# Mutating a minibinder against a Spo0A-like protein

The target is the sporulation initiation factor Spo0A-like protein from Ruminococcus.

Target sequence: MRKNLLIFDSSAAIGRIIAQRCMNAGLTAECCRPAINEMLRRAPFGEYDGILLFTYRADERLLKLVRNAAENGRSVFIGLYTPSAAVRRHFRQAGAEEIFIMPCSVPDICSSILLHLSCGSSAIERIELFLEETGFPRRLSGFHYLAKAAELCINAPHRLWGGMGSIYEETAESFSTSPKLVERAMRNLSSHILENGALTRLTEGRLAEKPTNTELICAVCDMFSRL

Starting binder sequence: MSEIEEIIKDLKEIKDKVKNEKIKKQLQKVIDILEKAKKNPKRLPFRLTLAYLLVKSIIQEGGSDPSIAYLAERLRERAHESYKEYKN

In silico complex, binder last:
Amino acid sequence: MRKNLLIFDSSAAIGRIIAQRCMNAGLTAECCRPAINEMLRRAPFGEYDGILLFTYRADERLLKLVRNAAENGRSVFIGLYTPSAAVRRHFRQAGAEEIFIMPCSVPDICSSILLHLSCGSSAIERIELFLEETGFPRRLSGFHYLAKAAELCINAPHRLWGGMGSIYEETAESFSTSPKLVERAMRNLSSHILENGALTRLTEGRLAEKPTNTELICAVCDMFSRL
Amino acid sequence: MSEIEEIIKDLKEIKDKVKNEKIKKQLQKVIDILEKAKKNPKRLPFRLTLAYLLVKSIIQEGGSDPSIAYLAERLRERAHESYKEYKN
Repeated sequence: MRKNLLIFDSSAAIGRIIAQRCMNAGLTAECCRPAINEMLRRAPFGEYDGILLFTYRADERLLKLVRNAAENGRSVFIGLYTPSAAVRRHFRQAGAEEIFIMPCSVPDICSSILLHLSCGSSAIERIELFLEETGFPRRLSGFHYLAKAAELCINAPHRLWGGMGSIYEETAESFSTSPKLVERAMRNLSSHILENGALTRLTEGRLAEKPTNTELICAVCDMFSRL
Repeated sequence: MSEIEEIIKDLKEIKDKVKNEKIKKQLQKVIDILEKAKKNPKRLPFRLTLAYLLVKSIIQEGGSDPSIAYLAERLRERAHESYKEYKN
């Protein structure tokens, strides 16, 4: 079943561009003017899976709308025209799935929405399907670690400031293992895909030698960004 | 001047204008990554993607100069293009 996105954008410029790009990627999308009564009428009761709102402020009526949509299983995305940490916290607490600090590129907004709506809690499953189709051996533990590490970099890129250690720690927690074992398993995976041709397929022949774990993760993330 | 060199120049100019010391240090790290990437063309696509993800983090964490968002888009586009280039 195709996922549905409602976009509330008063400018009608960026919202239309986002809607068109999301529709090209397989969503249905509709861009509406942000009248609060229309938002209240459609957001909690319409047949849609996600809402994208653009705003400068977090008034109580808007926060109630976000809470109600999130409580009813809808993904709520906010394009925020203020860097205020307090405003961000209010939307996060209300249940916003992602907050984009504007200006933010249309491809990045669309990629994030597509990931959350198309996969739901299955973002790792979509990455794993891609890896398997490319020829990565699913039976190796490094396969599952790579999928999680790529998901972290796509959804939580701030973890990259802590270096690969932070990525290994978060991945290891998810699998009840150690960061050292995660790193080793991914290096073992890299050796296997170098020999079996999957690396060539992933990089379109660009790399003929064993990648670092960082390079492998980045290549996977880039393929998902193309969507 | 190559497009990557232009991106580095623009990042340096933005870094010099930024008042937040954390963001300034983060931009310097992105610059360092891109300087290394110029020296190894075989690894360039991966380093461009890494730089993009780090800039995306800056934008999402605390509001940013619109120029940073524009640079992020340039990095993303250049990364995609670099994966399509073949090596002899």

Nothing here is measured: structures and binding effects alike are computed predictions.

## Candidate 1: E73→M and K87→S

Binder residues E73 and K87 sit on helix 4, neither in steady contact with the target. Introduced together, these mutations are a predicted improvement for binding, and the candidate becomes the parent sequence, the base for further mutations.

Neither new residue makes a steady contact, but the binder shifts. Its R43 now hydrogen-bonds to the backbone of target K210, and its F46 and L50 meet target P211 and C218, while contacts with target C221 and I154 are lost. The benefit is probably indirect and cannot be assigned to either mutation.

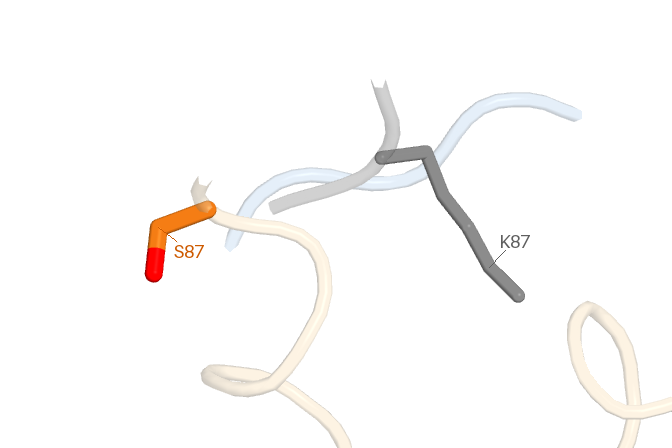
K87→S, with the old binder laid onto the new pose, the old side chain gray and the new one orange; target residues, otherwise blue, are too distant to appear. Each close-up shows one of several predicted models, with close polar atoms joined by dashes; the text follows the consensus of the predictions, so the two can differ.

## Candidate 2: Q60→E

Binder Q60, on helix 3, rests against target P157. Compared with the parent sequence, Q60→E is predicted to enhance affinity, and it is kept.

E60 forms a salt bridge with target R21, touches I17 and V106, and makes a backbone-to-backbone hydrogen bond with V106. The binder shifts again, bringing its Y52 to target Q20 and D222. Pairing the new negative charge with arginine plausibly anchors this arrangement.

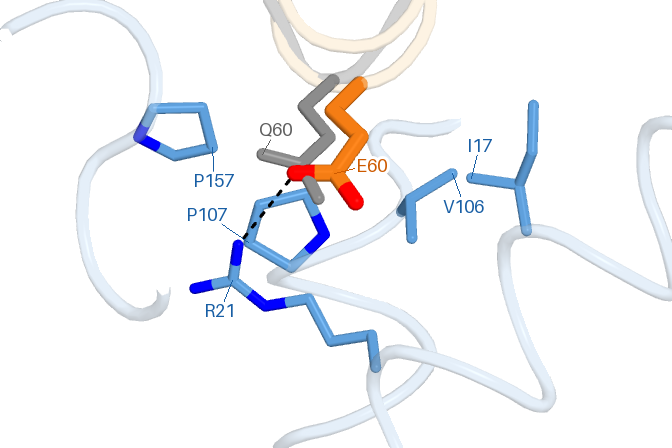
Q60→E, with the old binder laid onto the new pose, near target I17, R21, V106 and P157.

## Candidate 3: Y83→F

Binder Y83, on helix 4, now lies against target T203 and L207. Taken on its own, Y83→F appears in the prediction to disfavor binding strongly, so tyrosine stays.

The binder can no longer be placed reliably. Only a hydroxyl is removed, and the earlier contacts do not explain so large an effect.

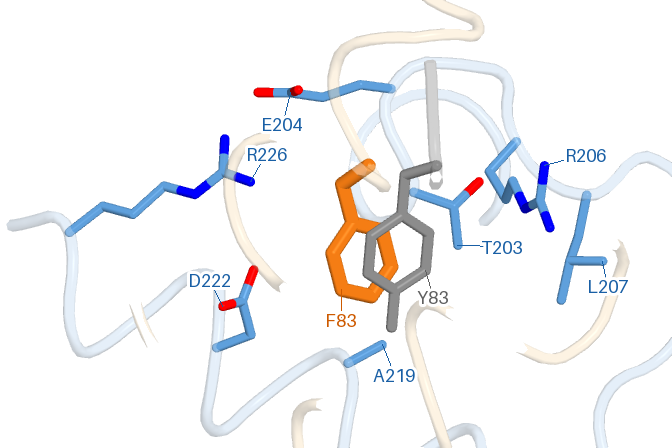
Y83→F among target T203, L207, A219 and D222.

## Candidate 4: L50→V

On helix 3, binder L50, which touches target C218, is shortened to valine. The computed outcome for binding is an improvement, and V50 joins the parent sequence.

Valine keeps C218 and adds target E215, although binder K42 loses its salt bridge to target E209 and binder T49 leaves target D222. A compact hydrophobic side chain may fit better against this target helix.

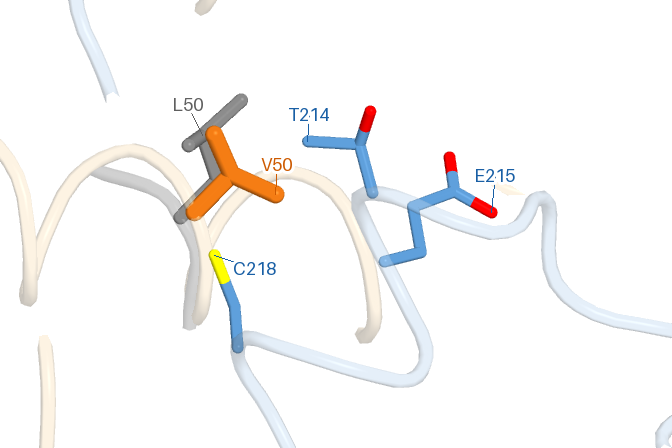
L50→V beside target T214, E215 and C218.

## Candidate 5: Y83→F

With V50 in place, binder Y83 still contacts target T203 and L207. All told, the Y83→F variant is predicted to bind more weakly, and it is dropped.

F83 keeps both contacts, but binder R76 loses its hydrogen bond to the backbone of target L227, and binder H80 leaves target M223. In this parent sequence, the hydroxyl may indirectly help position helix 4.

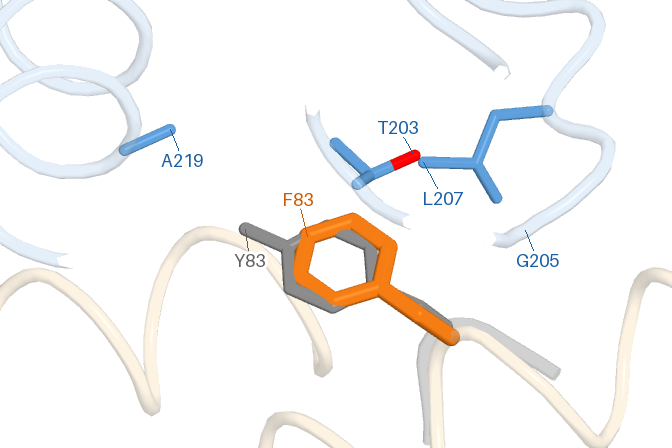
Y83→F beside target T203, G205, L207 and A219.

## Candidate 6: R76→Q and Y83→F

Binder R76, on helix 4, forms a salt bridge with target D222 and a hydrogen bond to the L227 backbone, while lying near the like-charged target R16. Binder Y83 touches target T203 and L207. Introduced into this binder, the pair is a large predicted setback, and neither is kept.

No dependable arrangement emerges. Losing the salt bridge may add to the cost already seen for F83, but R76→Q is not isolated here.

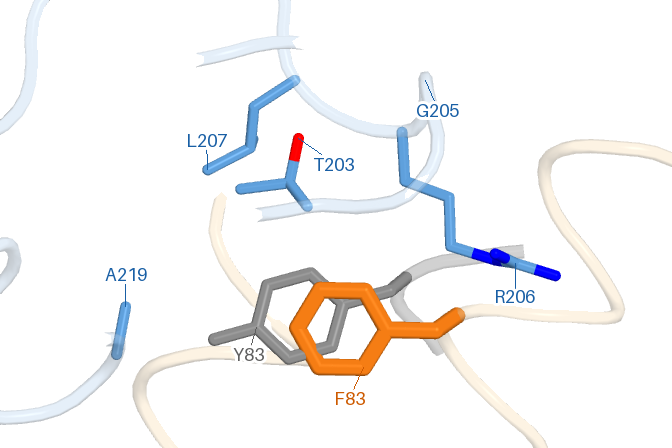
Y83→F with target T203, R206, L207 and A219.

## Candidate 7: A69→I

Binder A69, on helix 4, sits against target I14. Compared with the parent sequence, A69→I is predicted to reduce affinity sharply, so alanine remains.

Isoleucine touches target A13 as well as I14. Binder T49 regains target D222 and binder R76 moves away from target R16, but binder M73 loses target I17. The bulky, branched side chain may wedge the helices apart, outweighing the added contacts.

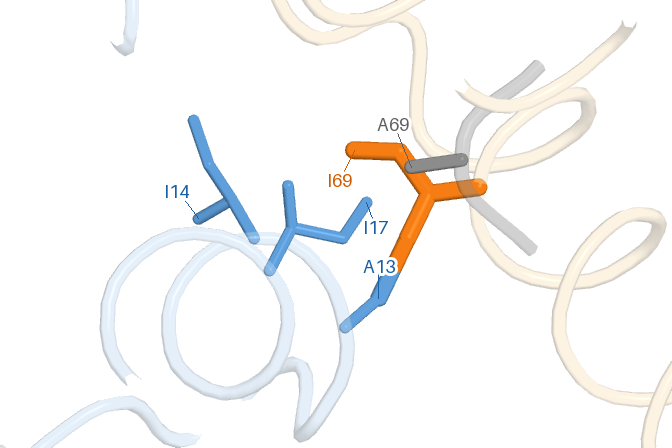
A69→I facing target A13, I14 and I17.

## Candidate 8: L54→Y and M73→L

Binder L54, on helix 3, nestles against target L160 and W161, while binder M73 now reaches target A13, R16 and I17. Taken together, the mutations appear to disfavor modelled binding heavily, and both are discarded.

The complex is too uncertain to read. A large, polar-tipped tyrosine may suit the hydrophobic patch poorly, though this candidate cannot separate the two changes.

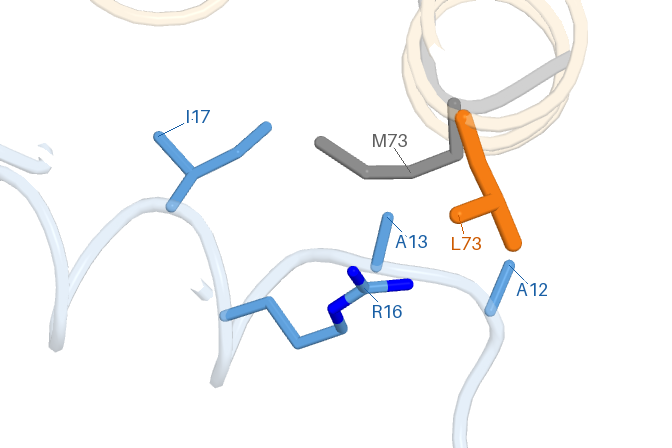
M73→L, with the variant laid onto the earlier pose, near target A13, R16 and I17.

## Candidate 9: V50→W and R76→N

Two binder residues change: V50, which contacts target E215 and C218, and R76, which holds target D222 and L227. The predicted outcome for binding is a steep decline, and the parent sequence stands.

The binder finds no well-defined placement. Tryptophan probably crowds a site that suits valine, and asparagine cannot form arginine's salt bridge; either could be responsible.

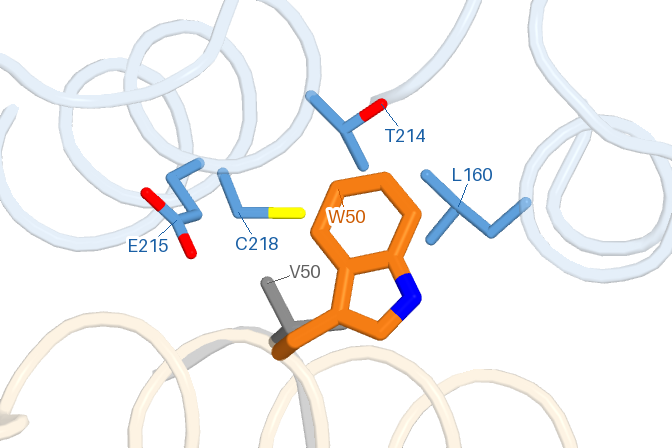
V50→W, with the variant laid onto the earlier pose, near target L160, E215 and C218.

## Candidate 10: H80→Q

Binder H80, on helix 4, hydrogen-bonds to target D222 and touches M223. All told, the H80→Q variant is expected to bind far more weakly, so histidine is retained.

No trustworthy contacts can be read. Glutamine can also donate a hydrogen bond, which suggests that the shape or rigidity of the ring matters.

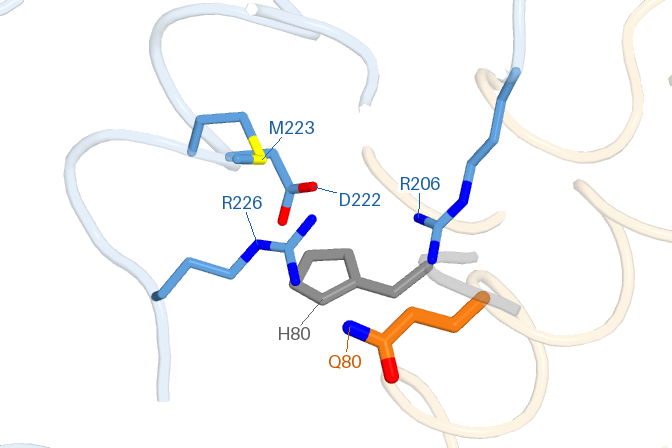
H80→Q near target R206, D222, M223 and R226.

## Candidate 11: K84→R

Binder K84, on helix 4, only grazes target E204. Introduced into this binder, K84→R is a neutral change for predicted binding and is not carried forward.

Arginine forms a salt bridge with E204. Such pairs often yield little when water competes for both charges, which may be the case here.

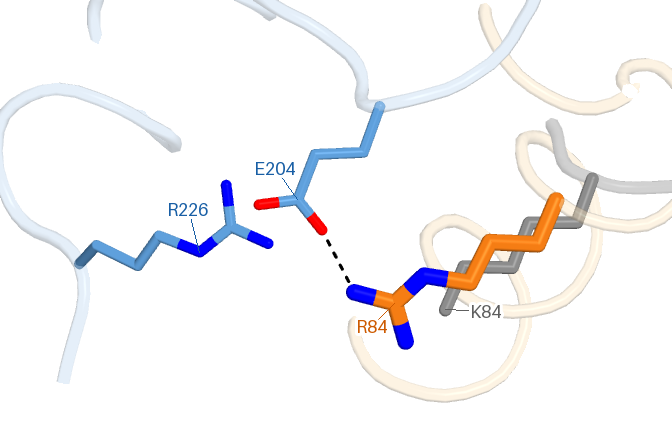
K84→R near target E204 and R226.

## Candidate 12: L53→M and Y70→E

Binder L53, on helix 3, contacts target L160 and C218, and binder Y70, on helix 4, touches target A12. Compared with the parent sequence, the pair is predicted to enhance affinity, and both are kept.

M53 retains leucine's contacts and extends to target C221. E70 merely brushes target A13, while binder E77 gains a salt bridge with target R16. Flexible methionine may fill the hydrophobic patch better, or removing tyrosine may let helix 4 settle; their shares are unknown.

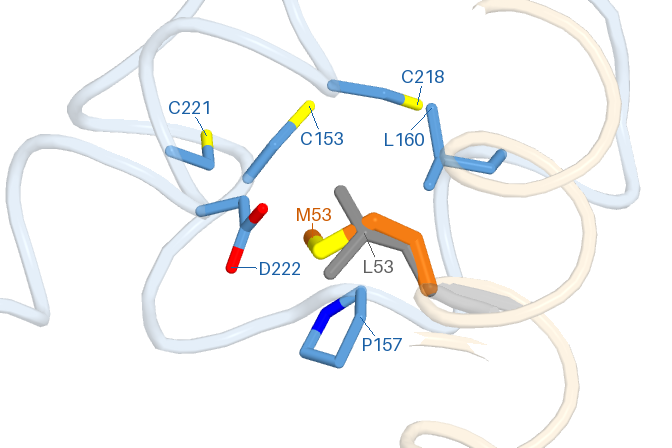
L53→M among target L160, C218 and C221.

## Candidate 13: E60→W

Binder E60 pairs with target R21 and touches V106 and P157. Taken on its own, E60→W appears to disfavor computed binding, so glutamate stays.

Tryptophan spreads across target I17, R21, V106, I154, N155 and P157, but the salt bridge is gone. Since glutamate outperforms both glutamine and tryptophan, charge probably matters more here than surface covered.

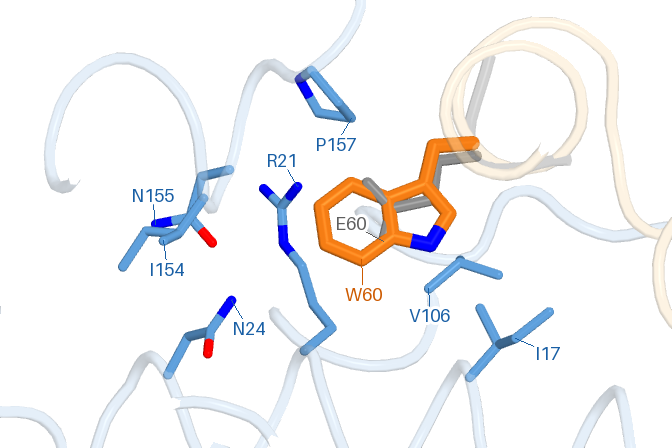
E60→W among target I17, R21, V106, I154 and P157.

## Candidate 14: S57→Y and K84→H

Binder S57, on helix 3, touches target P157 and H158 and hydrogen-bonds to W161. Binder K84 now has a salt bridge with target E204. When both are changed, the predicted outcome is a severe decline in binding, and neither mutation is adopted.

The binder's position becomes uncertain. Tyrosine plausibly overfills serine's snug site, although weakening the charge at position 84 could contribute.

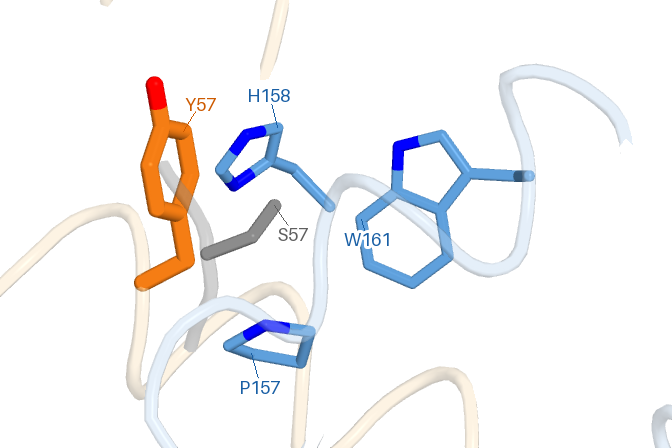
S57→Y beside target P157, H158 and W161.

## Candidate 15: F46→L and E61→N

On helix 3, binder F46 lies against target L199, L207, P211 and E215, and binder E61 hydrogen-bonds to target H158. All told, this variant is predicted to bind about as well as the parent sequence, which is retained.

L46 loses only L199, N61 touches H158 without the hydrogen bond, and binder K84 loses its salt bridge to target E204. These interactions seem dispensable, perhaps because leucine preserves most of the hydrophobic contact.

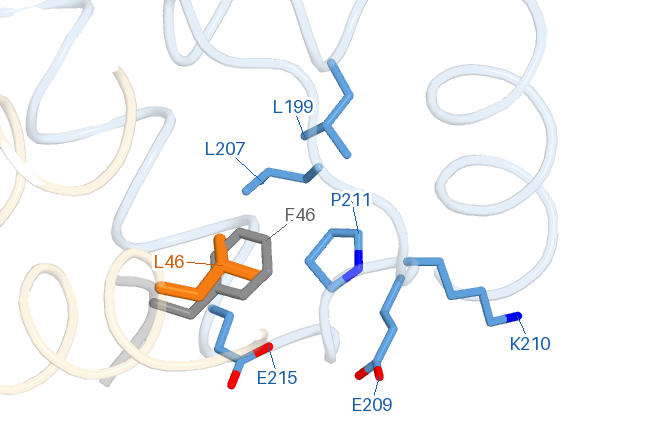
F46→L among target L199, L207, P211 and E215.

## Candidate 16: M73→L

Binder M73 lies along target A13, R16 and I17. Introduced alone, M73→L is predicted to be neutral for binding, and methionine stays.

Leucine keeps A13 and R16 but loses I17, and the salt bridge from binder E77 to target R16 disappears. This tolerance points to L54→Y as the likelier problem in candidate 8, although the parent sequence differs. It also suggests that losing I17 does not by itself explain candidate 7.

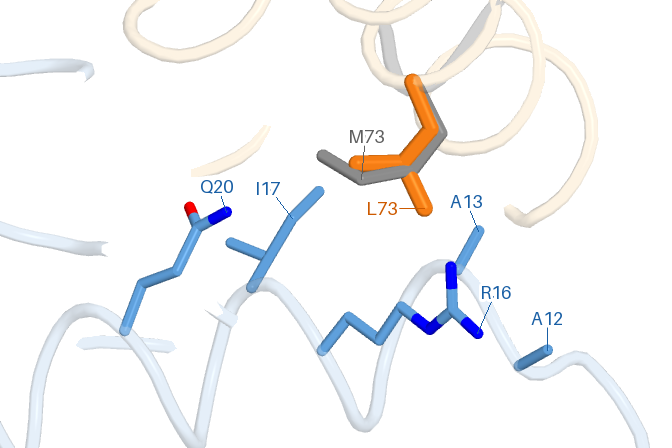
M73→L near target A13, R16, I17 and Q20.

## Candidate 17: Y83→F and Y86→L

On helix 4, binder Y83 contacts target T203 and L207, and binder Y86 also touches L207. Compared with the parent sequence, the pair is predicted to preserve affinity, and it is not adopted.

Both replacements keep those contacts. Binder K84 gains packing against target E204, while binder K42, K56 and S87 lose target E209, I17 and G205, respectively. The cost of Y83→F seems to depend on context: either L86 or the mutations of candidate 12 may offset it.

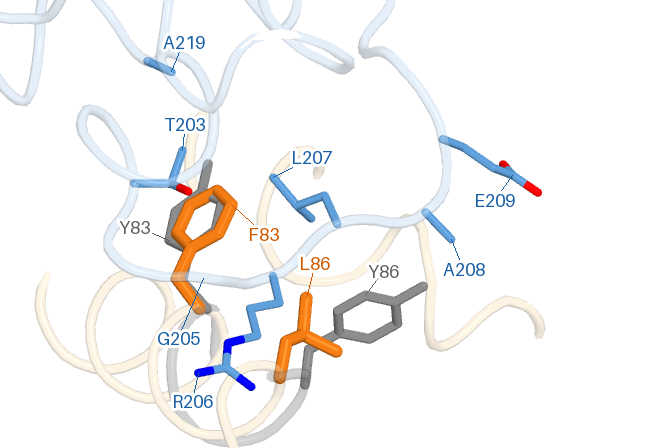
Y83→F and Y86→L near target T203, G205, L207 and E209.

## The final design

The best design is candidate 12, which carries L50→V, L53→M, Q60→E, Y70→E, E73→M and K87→S and is predicted to bind far better than the starting binder.

Final sequence: MSEIEEIIKDLKEIKDKVKNEKIKKQLQKVIDILEKAKKNPKRLPFRLTVAYMLVKSIIEEGGSDPSIAELAMRLRERAHESYKEYSN

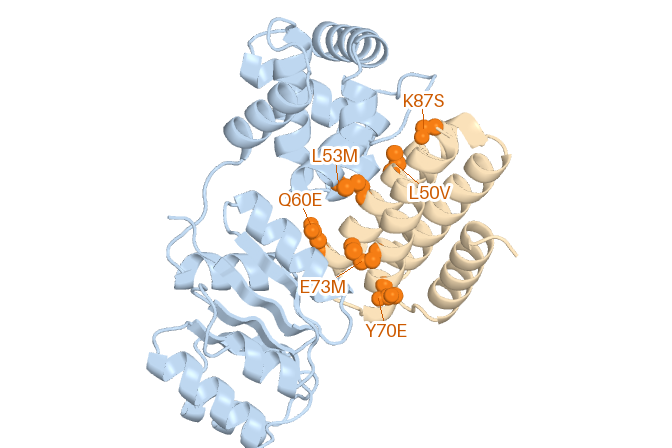
The final complex, with the target pale blue, the binder pale orange and side chains that differ from the start as orange spheres.

## What this target wants from a binder

The predictions favor an interface carried by binder helices 3 and 4. On helix 3, they favor moderately sized hydrophobic residues, V50, M53 and L54, against the target surface formed by L160, W161, C218 and C221. Binder position 57 seems suited to a small hydrogen-bonding side chain, and position 60 to a negative charge facing target R21. Binder position 46 accepts phenylalanine or leucine against target L207 and P211.

On helix 4, they favor a small residue at 69, methionine or leucine at 73, and histidine at 80 beside target D222. Binder R76 also engages D222 and looks worth keeping, although it is only changed alongside other mutations. Tyrosine is the safer choice at binder position 83, while lysine and arginine serve similarly at 84.

The predictions argue against bulk at binder position 69 and, less certainly, large aromatic residues at 50, 54 and 57. They also argue against trading the salt bridge to target R21 for broader contact.